The target is a peptidyl-prolyl cis-trans isomerase from Gammaproteobacteria.

Target sequence: MNIKYPALILCAILAQSPLTATAFTHTPTHSTTSGLTYRIIQDGHGKKPALHDEVEILFTSYNAKGEVLEGTLNGVPVILPVSEMFTGLKESLLLMPVGATYEFDIPTHLGYQEEGKSGRQAAKYRIELLRINP

Starting nanobody, numbered sequentially rather than by an antibody scheme: QVQLQESGGGLVEAGGSLRLSCLGSGLTSSLAYMGWFRQAPGKEREFVASILVSRGQTNYADSVKGRFTISRDNAKNTVYLQMSSLKPEDTAVYYCAGLRRIVSYVWGQGTQVTVSS

Every structure and binding effect described here is a computed prediction, not a measurement.

## Round 1

The binder's Y33 (CDR1) grazes target I79, while Y105 (CDR3) lies against target F59 and E70, hydrogen-bonding to E70 through the backbone. What follows from Y33->K with Y105->H?

The pair is predicted to diminish binding sharply, so the starting design remains the parent. The variant cannot be placed reliably on the target. Both mutations put more polar groups near hydrophobic surface, a possible cause, but their effects cannot be separated.

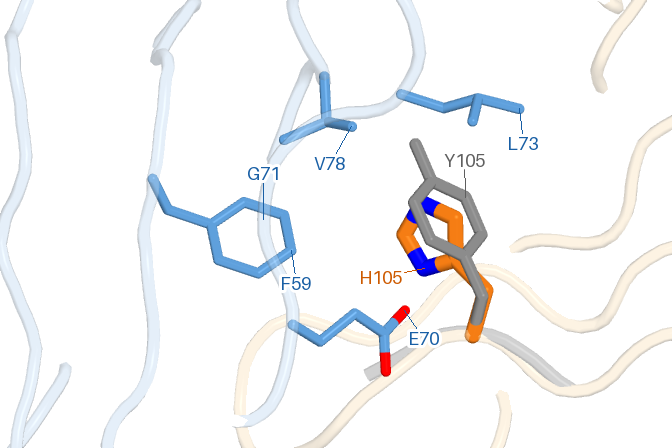
Y105->H, overlaid on the parent's pose near target F59, E70 and V78, with the old side chain gray, the new one orange and target residues blue. In every panel, a dashed line is a polar contact in that particular model; the text follows the consensus of the predictions, so the two can differ.

## Round 2

In the binder's CDR1, L27 rests against target E115. Does L27->A make a difference?

Predicted binding hardly moves, and the parent stays. Alanine still touches E115, suggesting that leucine's extra bulk adds little beside this charged loop residue.

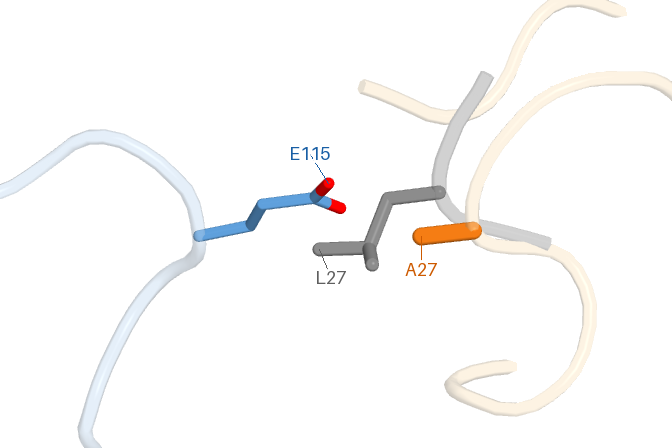
L27->A beside target E115.

## Round 3

The binder's R101 (CDR3) touches target M85 and holds E84 by a salt bridge and a hydrogen bond to its backbone. Y105 meets target F59 and E70. How does R101->G with Y105->F fare?

The modelled interface deteriorates, and neither mutation is kept. No dependable pose emerges. Glycine removes the side chain that held E84 and may loosen the loop, although the loss of tyrosine's hydroxyl could also matter.

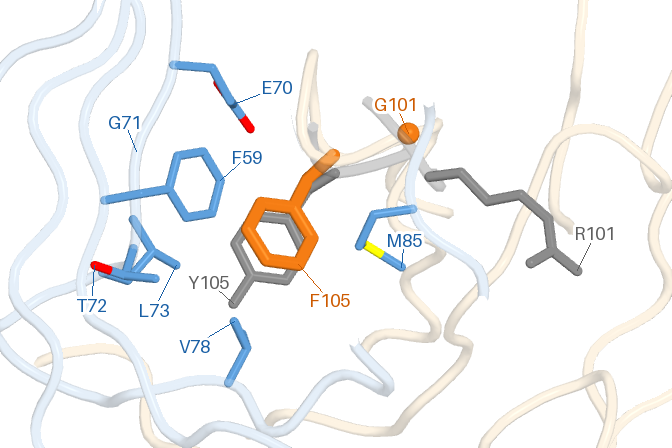
Y105->F and R101->G near target F59, E70, V78 and M85.

## Round 4

R55, in the binder's CDR2, forms a salt bridge with target E54. What happens with R55->Q?

The modelled interface is about as good as before, so the parent is retained. Glutamine finds no lasting partner, while binder L52 gains contact with E54. The salt bridge seems dispensable, perhaps because water competes for such surface charges.

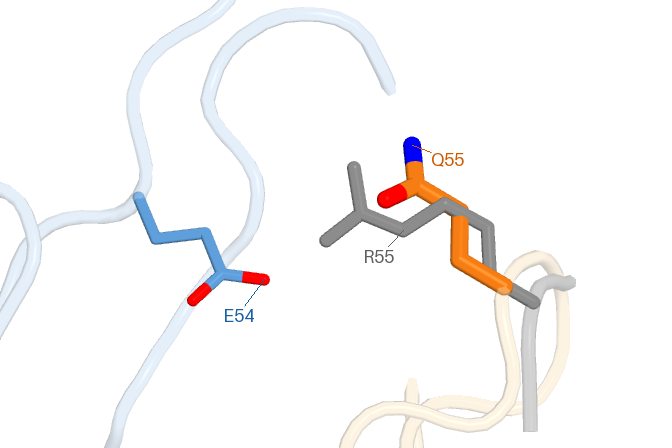
R55->Q next to target E54.

## Round 5

The binder's R101 engages target E84 and M85, and S104, also in CDR3, hydrogen-bonds to target E70. What do R101->Y and S104->K do together?

They are predicted to boost binding, and the variant becomes the parent. Y101 lies across target P81, E84 and M85. K104 hydrogen-bonds to target Y112 and forms a salt bridge with E114, which binder R100 now also reaches. Positive charge plausibly suits this acidic loop, but neither mutation is tested alone.

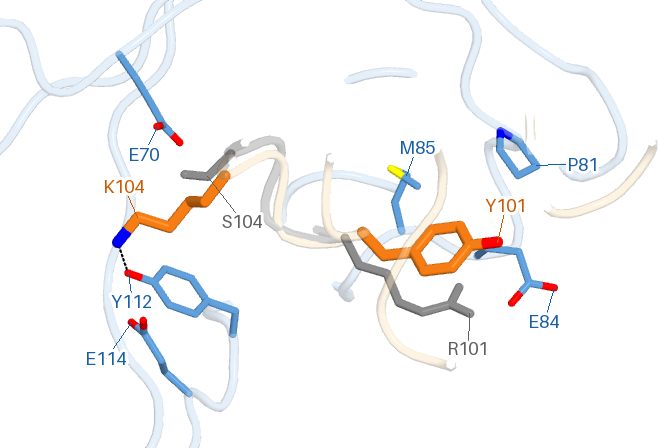
R101->Y and S104->K among target E70, P81, E84, M85, Y112 and E114.

## Round 6

In the binder's CDR3, I102 touches target F86 and Y112 and makes a backbone hydrogen bond to Y125. V103 nestles against target F59, L89 and Y125. What is the effect of I102->D with V103->L?

The modelled interface improves, and both are carried forward. D102 keeps the Y112 contact and the backbone bond but loses F86 in this model, while L103 keeps valine's partners. Nearby, binder S54 and Y101 gain hydrogen bonds to target E84. Leucine may fill the hydrophobic pocket more fully, though the contacts do not reveal which mutation helps.

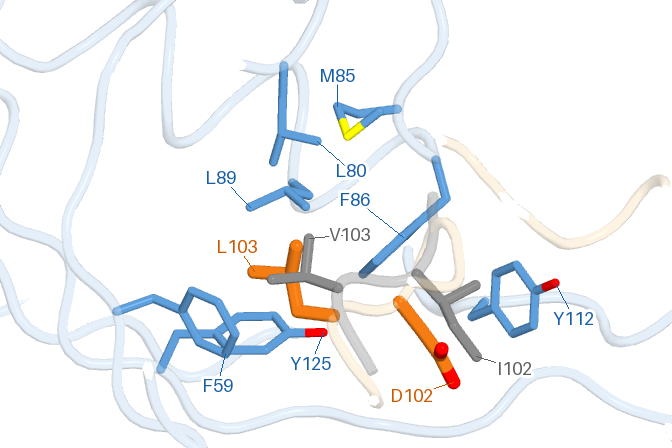
V103->L and I102->D with target F59, F86, L89, Y112 and Y125.

## Round 7

In the current parent, binder Y105 leans only on target E70. What does Y105->W bring?

This single mutation is predicted to boost binding greatly and gives the new parent. W105 makes a backbone hydrogen bond to target E70, bonds to the backbone of G71 and covers V78. Binder L99 also gains contact with target L80. The indole probably suits this site because it combines a broad nonpolar face with a hydrogen-bond donor.

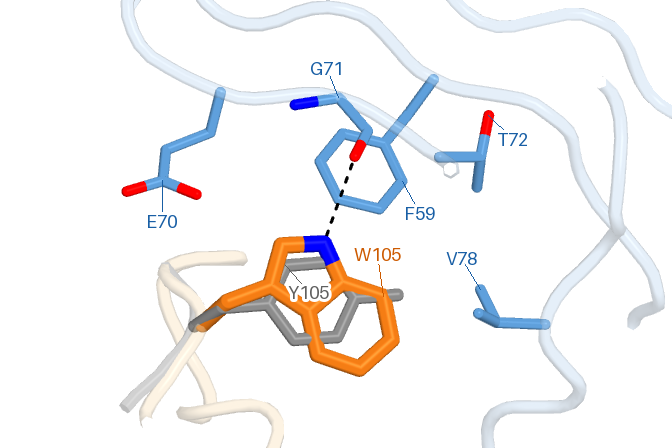
Y105->W near target F59, E70, G71 and V78.

## Round 8

The binder's R100 (CDR3) forms a salt bridge with target E114. How does the design respond to R100->T?

Predicted binding is essentially unchanged, and arginine stays. Threonine makes no persistent contact with the target, so this charge pair apparently contributes little.

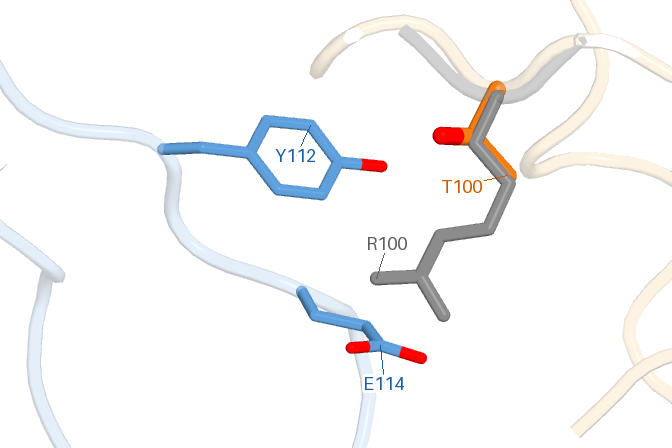
R100->T near target Y112 and E114.

## Round 9

By now, binder R55 forms salt bridges with target E54 and E84, hydrogen-bonds to S83 and the H52 backbone, and touches P81. In CDR3, L99 sits on target F59, V78 and L80. What comes of R55->K with L99->F?

The pair is predicted to diminish binding and is dropped. K55 only brushes E54, whereas F99 keeps leucine's partners. Either the lost polar network or an awkward fit of the rigid ring could be responsible.

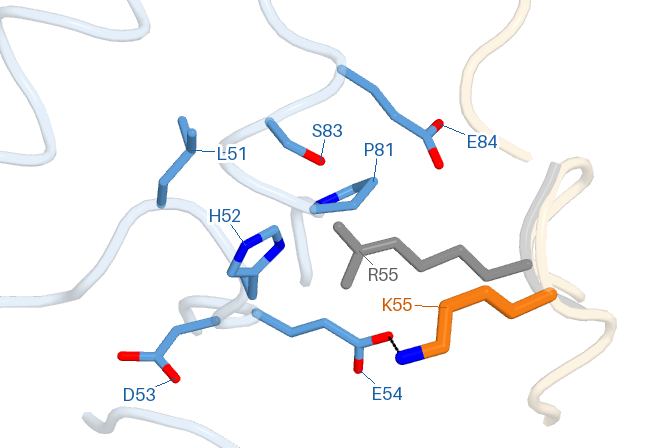
R55->K near target H52, E54, P81, S83 and E84.

## Round 10

Binder Y101 hydrogen-bonds to target E84 and touches M85, while W105 engages target E70, G71 and V78. How do Y101->W and W105->M fare?

The modelled interface deteriorates badly, leaving the parent in place. W101 touches P81, E84 and M85 without the hydrogen bond, and M105 merely rests on E70. Given round 7, losing the indole at 105 is the likelier cause, though W101 may contribute.

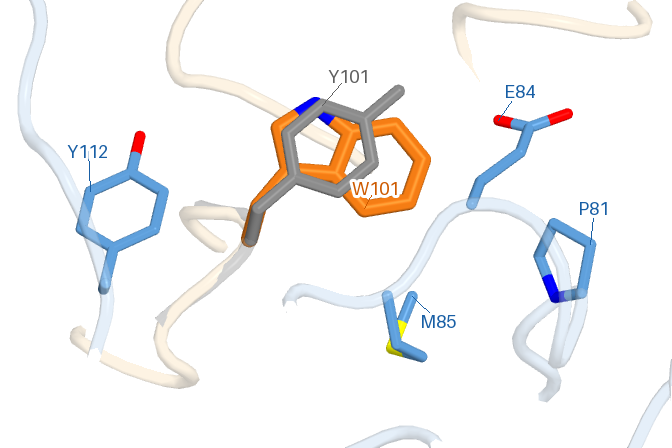
Y101->W beside target P81, E84, M85 and Y112.

## Round 11

The binder's Q57 (CDR2) touches and hydrogen-bonds to target E54, and Y101 meets target E84 and M85. What results from Q57->T with Y101->R?

A boost in binding is predicted, and both mutations enter the parent. T57 preserves glutamine's contacts. The restored R101 regains its salt bridge and its bond to E84's backbone while still touching M85. That charge pairing may explain the gain, which would suggest that round 5 owed more to K104, but the shorter, less flexible threonine could also help.

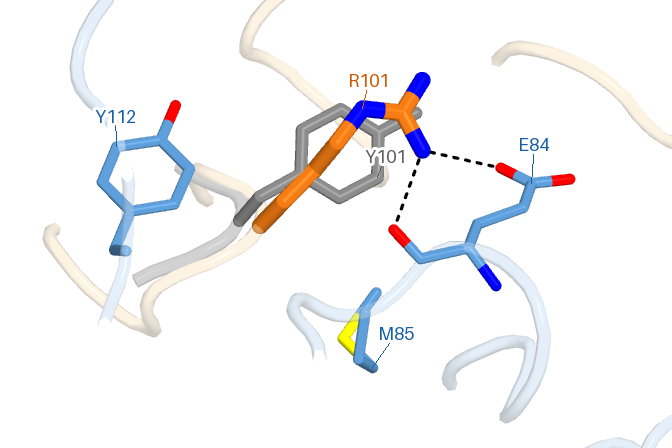
Y101->R with target E84, M85 and Y112.

## Round 12

Binder S54 (CDR2) hydrogen-bonds to target E84, and L99 contacts target F59, V78 and L80. What happens with S54->L and L99->F?

The modelled interface deteriorates, so the parent stands. L54 touches E84 but cannot hydrogen-bond through its side chain. F99 again keeps the same partners, while binder Y33 loses target L80 and binder L52 loses target I79. Phenylalanine also featured in round 9's setback, hinting at crowding, though it is never tested alone.

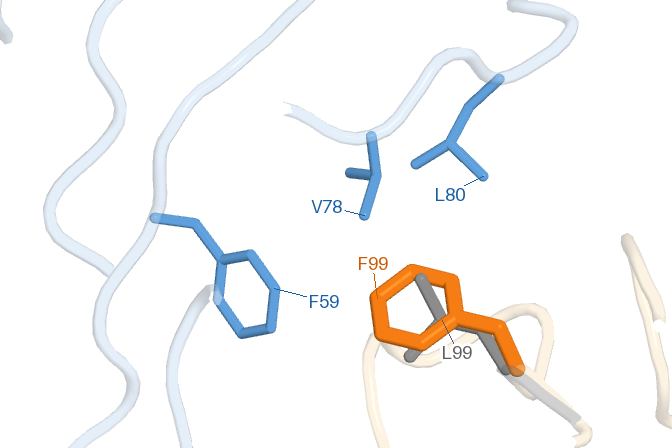
L99->F against target F59, V78 and L80.

## Round 13

The binder's L27 touches target E115, and L99 lies on the patch formed by target F59, V78 and L80. What about L27->G with L99->I?

There is no appreciable change in predicted binding, and the parent is kept. G27 loses touch with E115, consistent with a minor role for that contact. I99 retains V78 and L80, and binder W105 picks up F59. An aliphatic side chain of leucine's size seems sufficient at 99.

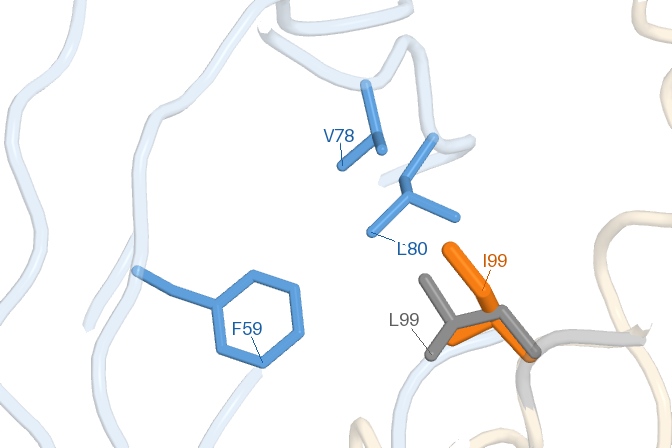
L99->I at target F59, V78 and L80.

## Round 14

Binder L99 covers that same patch, while R101 holds target E84 and M85. What do L99->R and R101->Y do?

Together they are predicted to diminish binding severely, and both are discarded. R99 touches F59 but loses V78 and L80, and binder W105 also loses V78. Y101 exchanges the salt bridge for a hydrogen bond. Since earlier parents accommodated Y101, putting a charge on the hydrophobic patch is probably the larger problem.

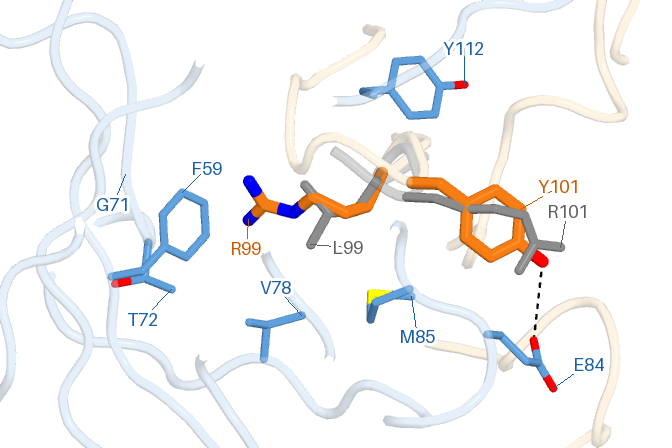
R101->Y and L99->R near target F59, V78, E84 and M85.

## Round 15

Binder R55 reaches target H52, E54, P81, S83 and E84, while L103 sits against target F59, L89 and Y125. How does R55->Y with L103->I compare?

The modelled interface holds roughly steady, and the parent continues. I103 keeps leucine's partners, but Y55 touches only E54. Binder R101 gains a backbone-to-backbone hydrogen bond with target F86. Unless opposing effects cancel, arginine's network at 55 matters less than it appears to, in keeping with round 4.

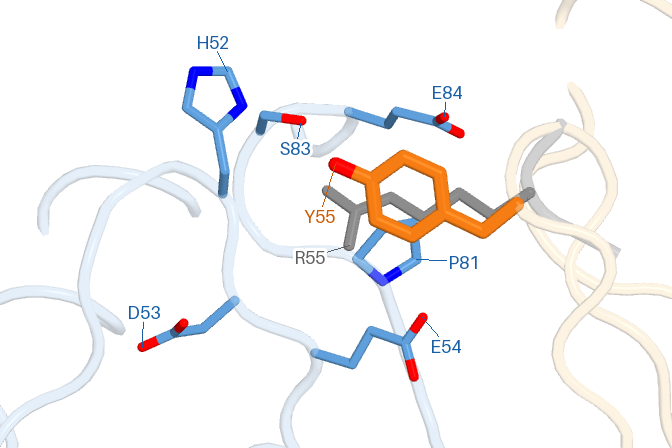
R55->Y near target H52, E54, P81, S83 and E84.

## Round 16

The binder's S30 (CDR1) skims target Y112, and L52 (CDR2) fits against target E54, I79 and P81. What follows from S30->E with L52->Y?

A steep deterioration of the modelled interface rules the pair out. E30 hydrogen-bonds to the backbone of target E115. Y52 keeps only I79, and binder R55 loses target P81. The ring may be too bulky, or the glutamate may be repelled by the acidic loop.

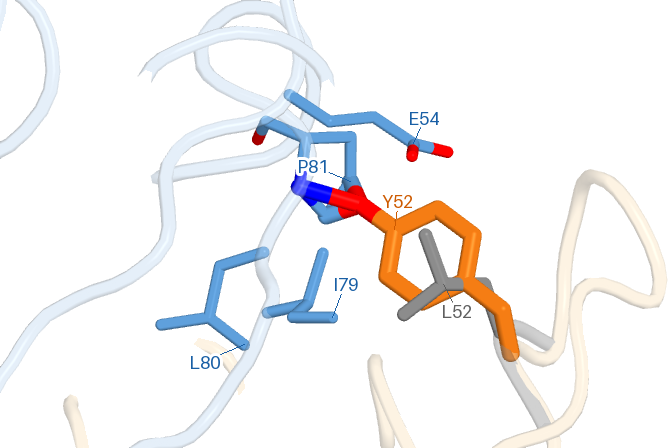
L52->Y beside target E54, I79, L80 and P81.

## What the predictions favor

The best design comes from round 11 and is predicted to bind far better than the start. It carries Q57->T, I102->D, V103->L, S104->K and Y105->W, with arginine restored at 101.

Final sequence: QVQLQESGGGLVEAGGSLRLSCLGSGLTSSLAYMGWFRQAPGKEREFVASILVSRGTTNYADSVKGRFTISRDNAKNTVYLQMSSLKPEDTAVYYCAGLRRDLKWVWGQGTQVTVSS

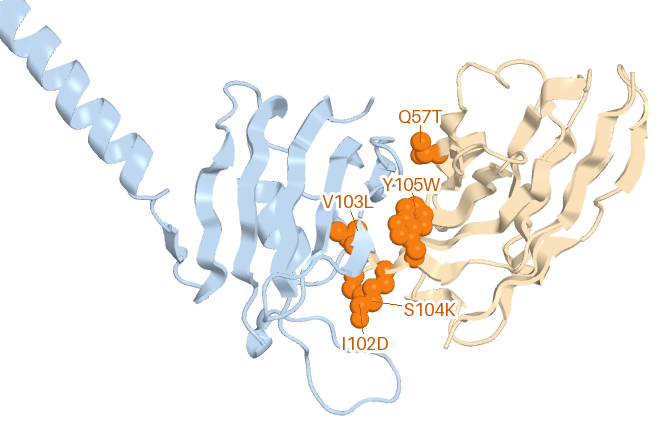
The whole final complex, with the target pale blue, the binder pale orange and side chains that differ from the start shown as orange spheres.

The predictions favor a CDR3 that covers the target's hydrophobic surface. The clearest preference is tryptophan at binder position 105, over target V78 and bonded to the E70 and G71 stretch. Leucine or isoleucine suits 99, on target V78 and L80, and 103, against target F59, L89 and Y125. Binder framework residues F37, F47 and W107 extend this cover to target L73 and V76, though they are never varied.

Around this core, the models favor arginine at 101 for target E84, a small hydrogen-bonding side chain at 57 for target E54, and leucine at 52 against target I79 and P81. D102 and K104 each arrive with a partner mutation, and K104 has no steady contact in the final model, so their value is uncertain. Positions 27, 55 and 100 appear tolerant.

The main thing to avoid is replacing W105. On the weaker evidence of paired mutations, the predictions also disfavor a charge or aromatic ring at 99, glycine or tryptophan at 101, lysine at 33, and glutamate at 30 combined with tyrosine at 52.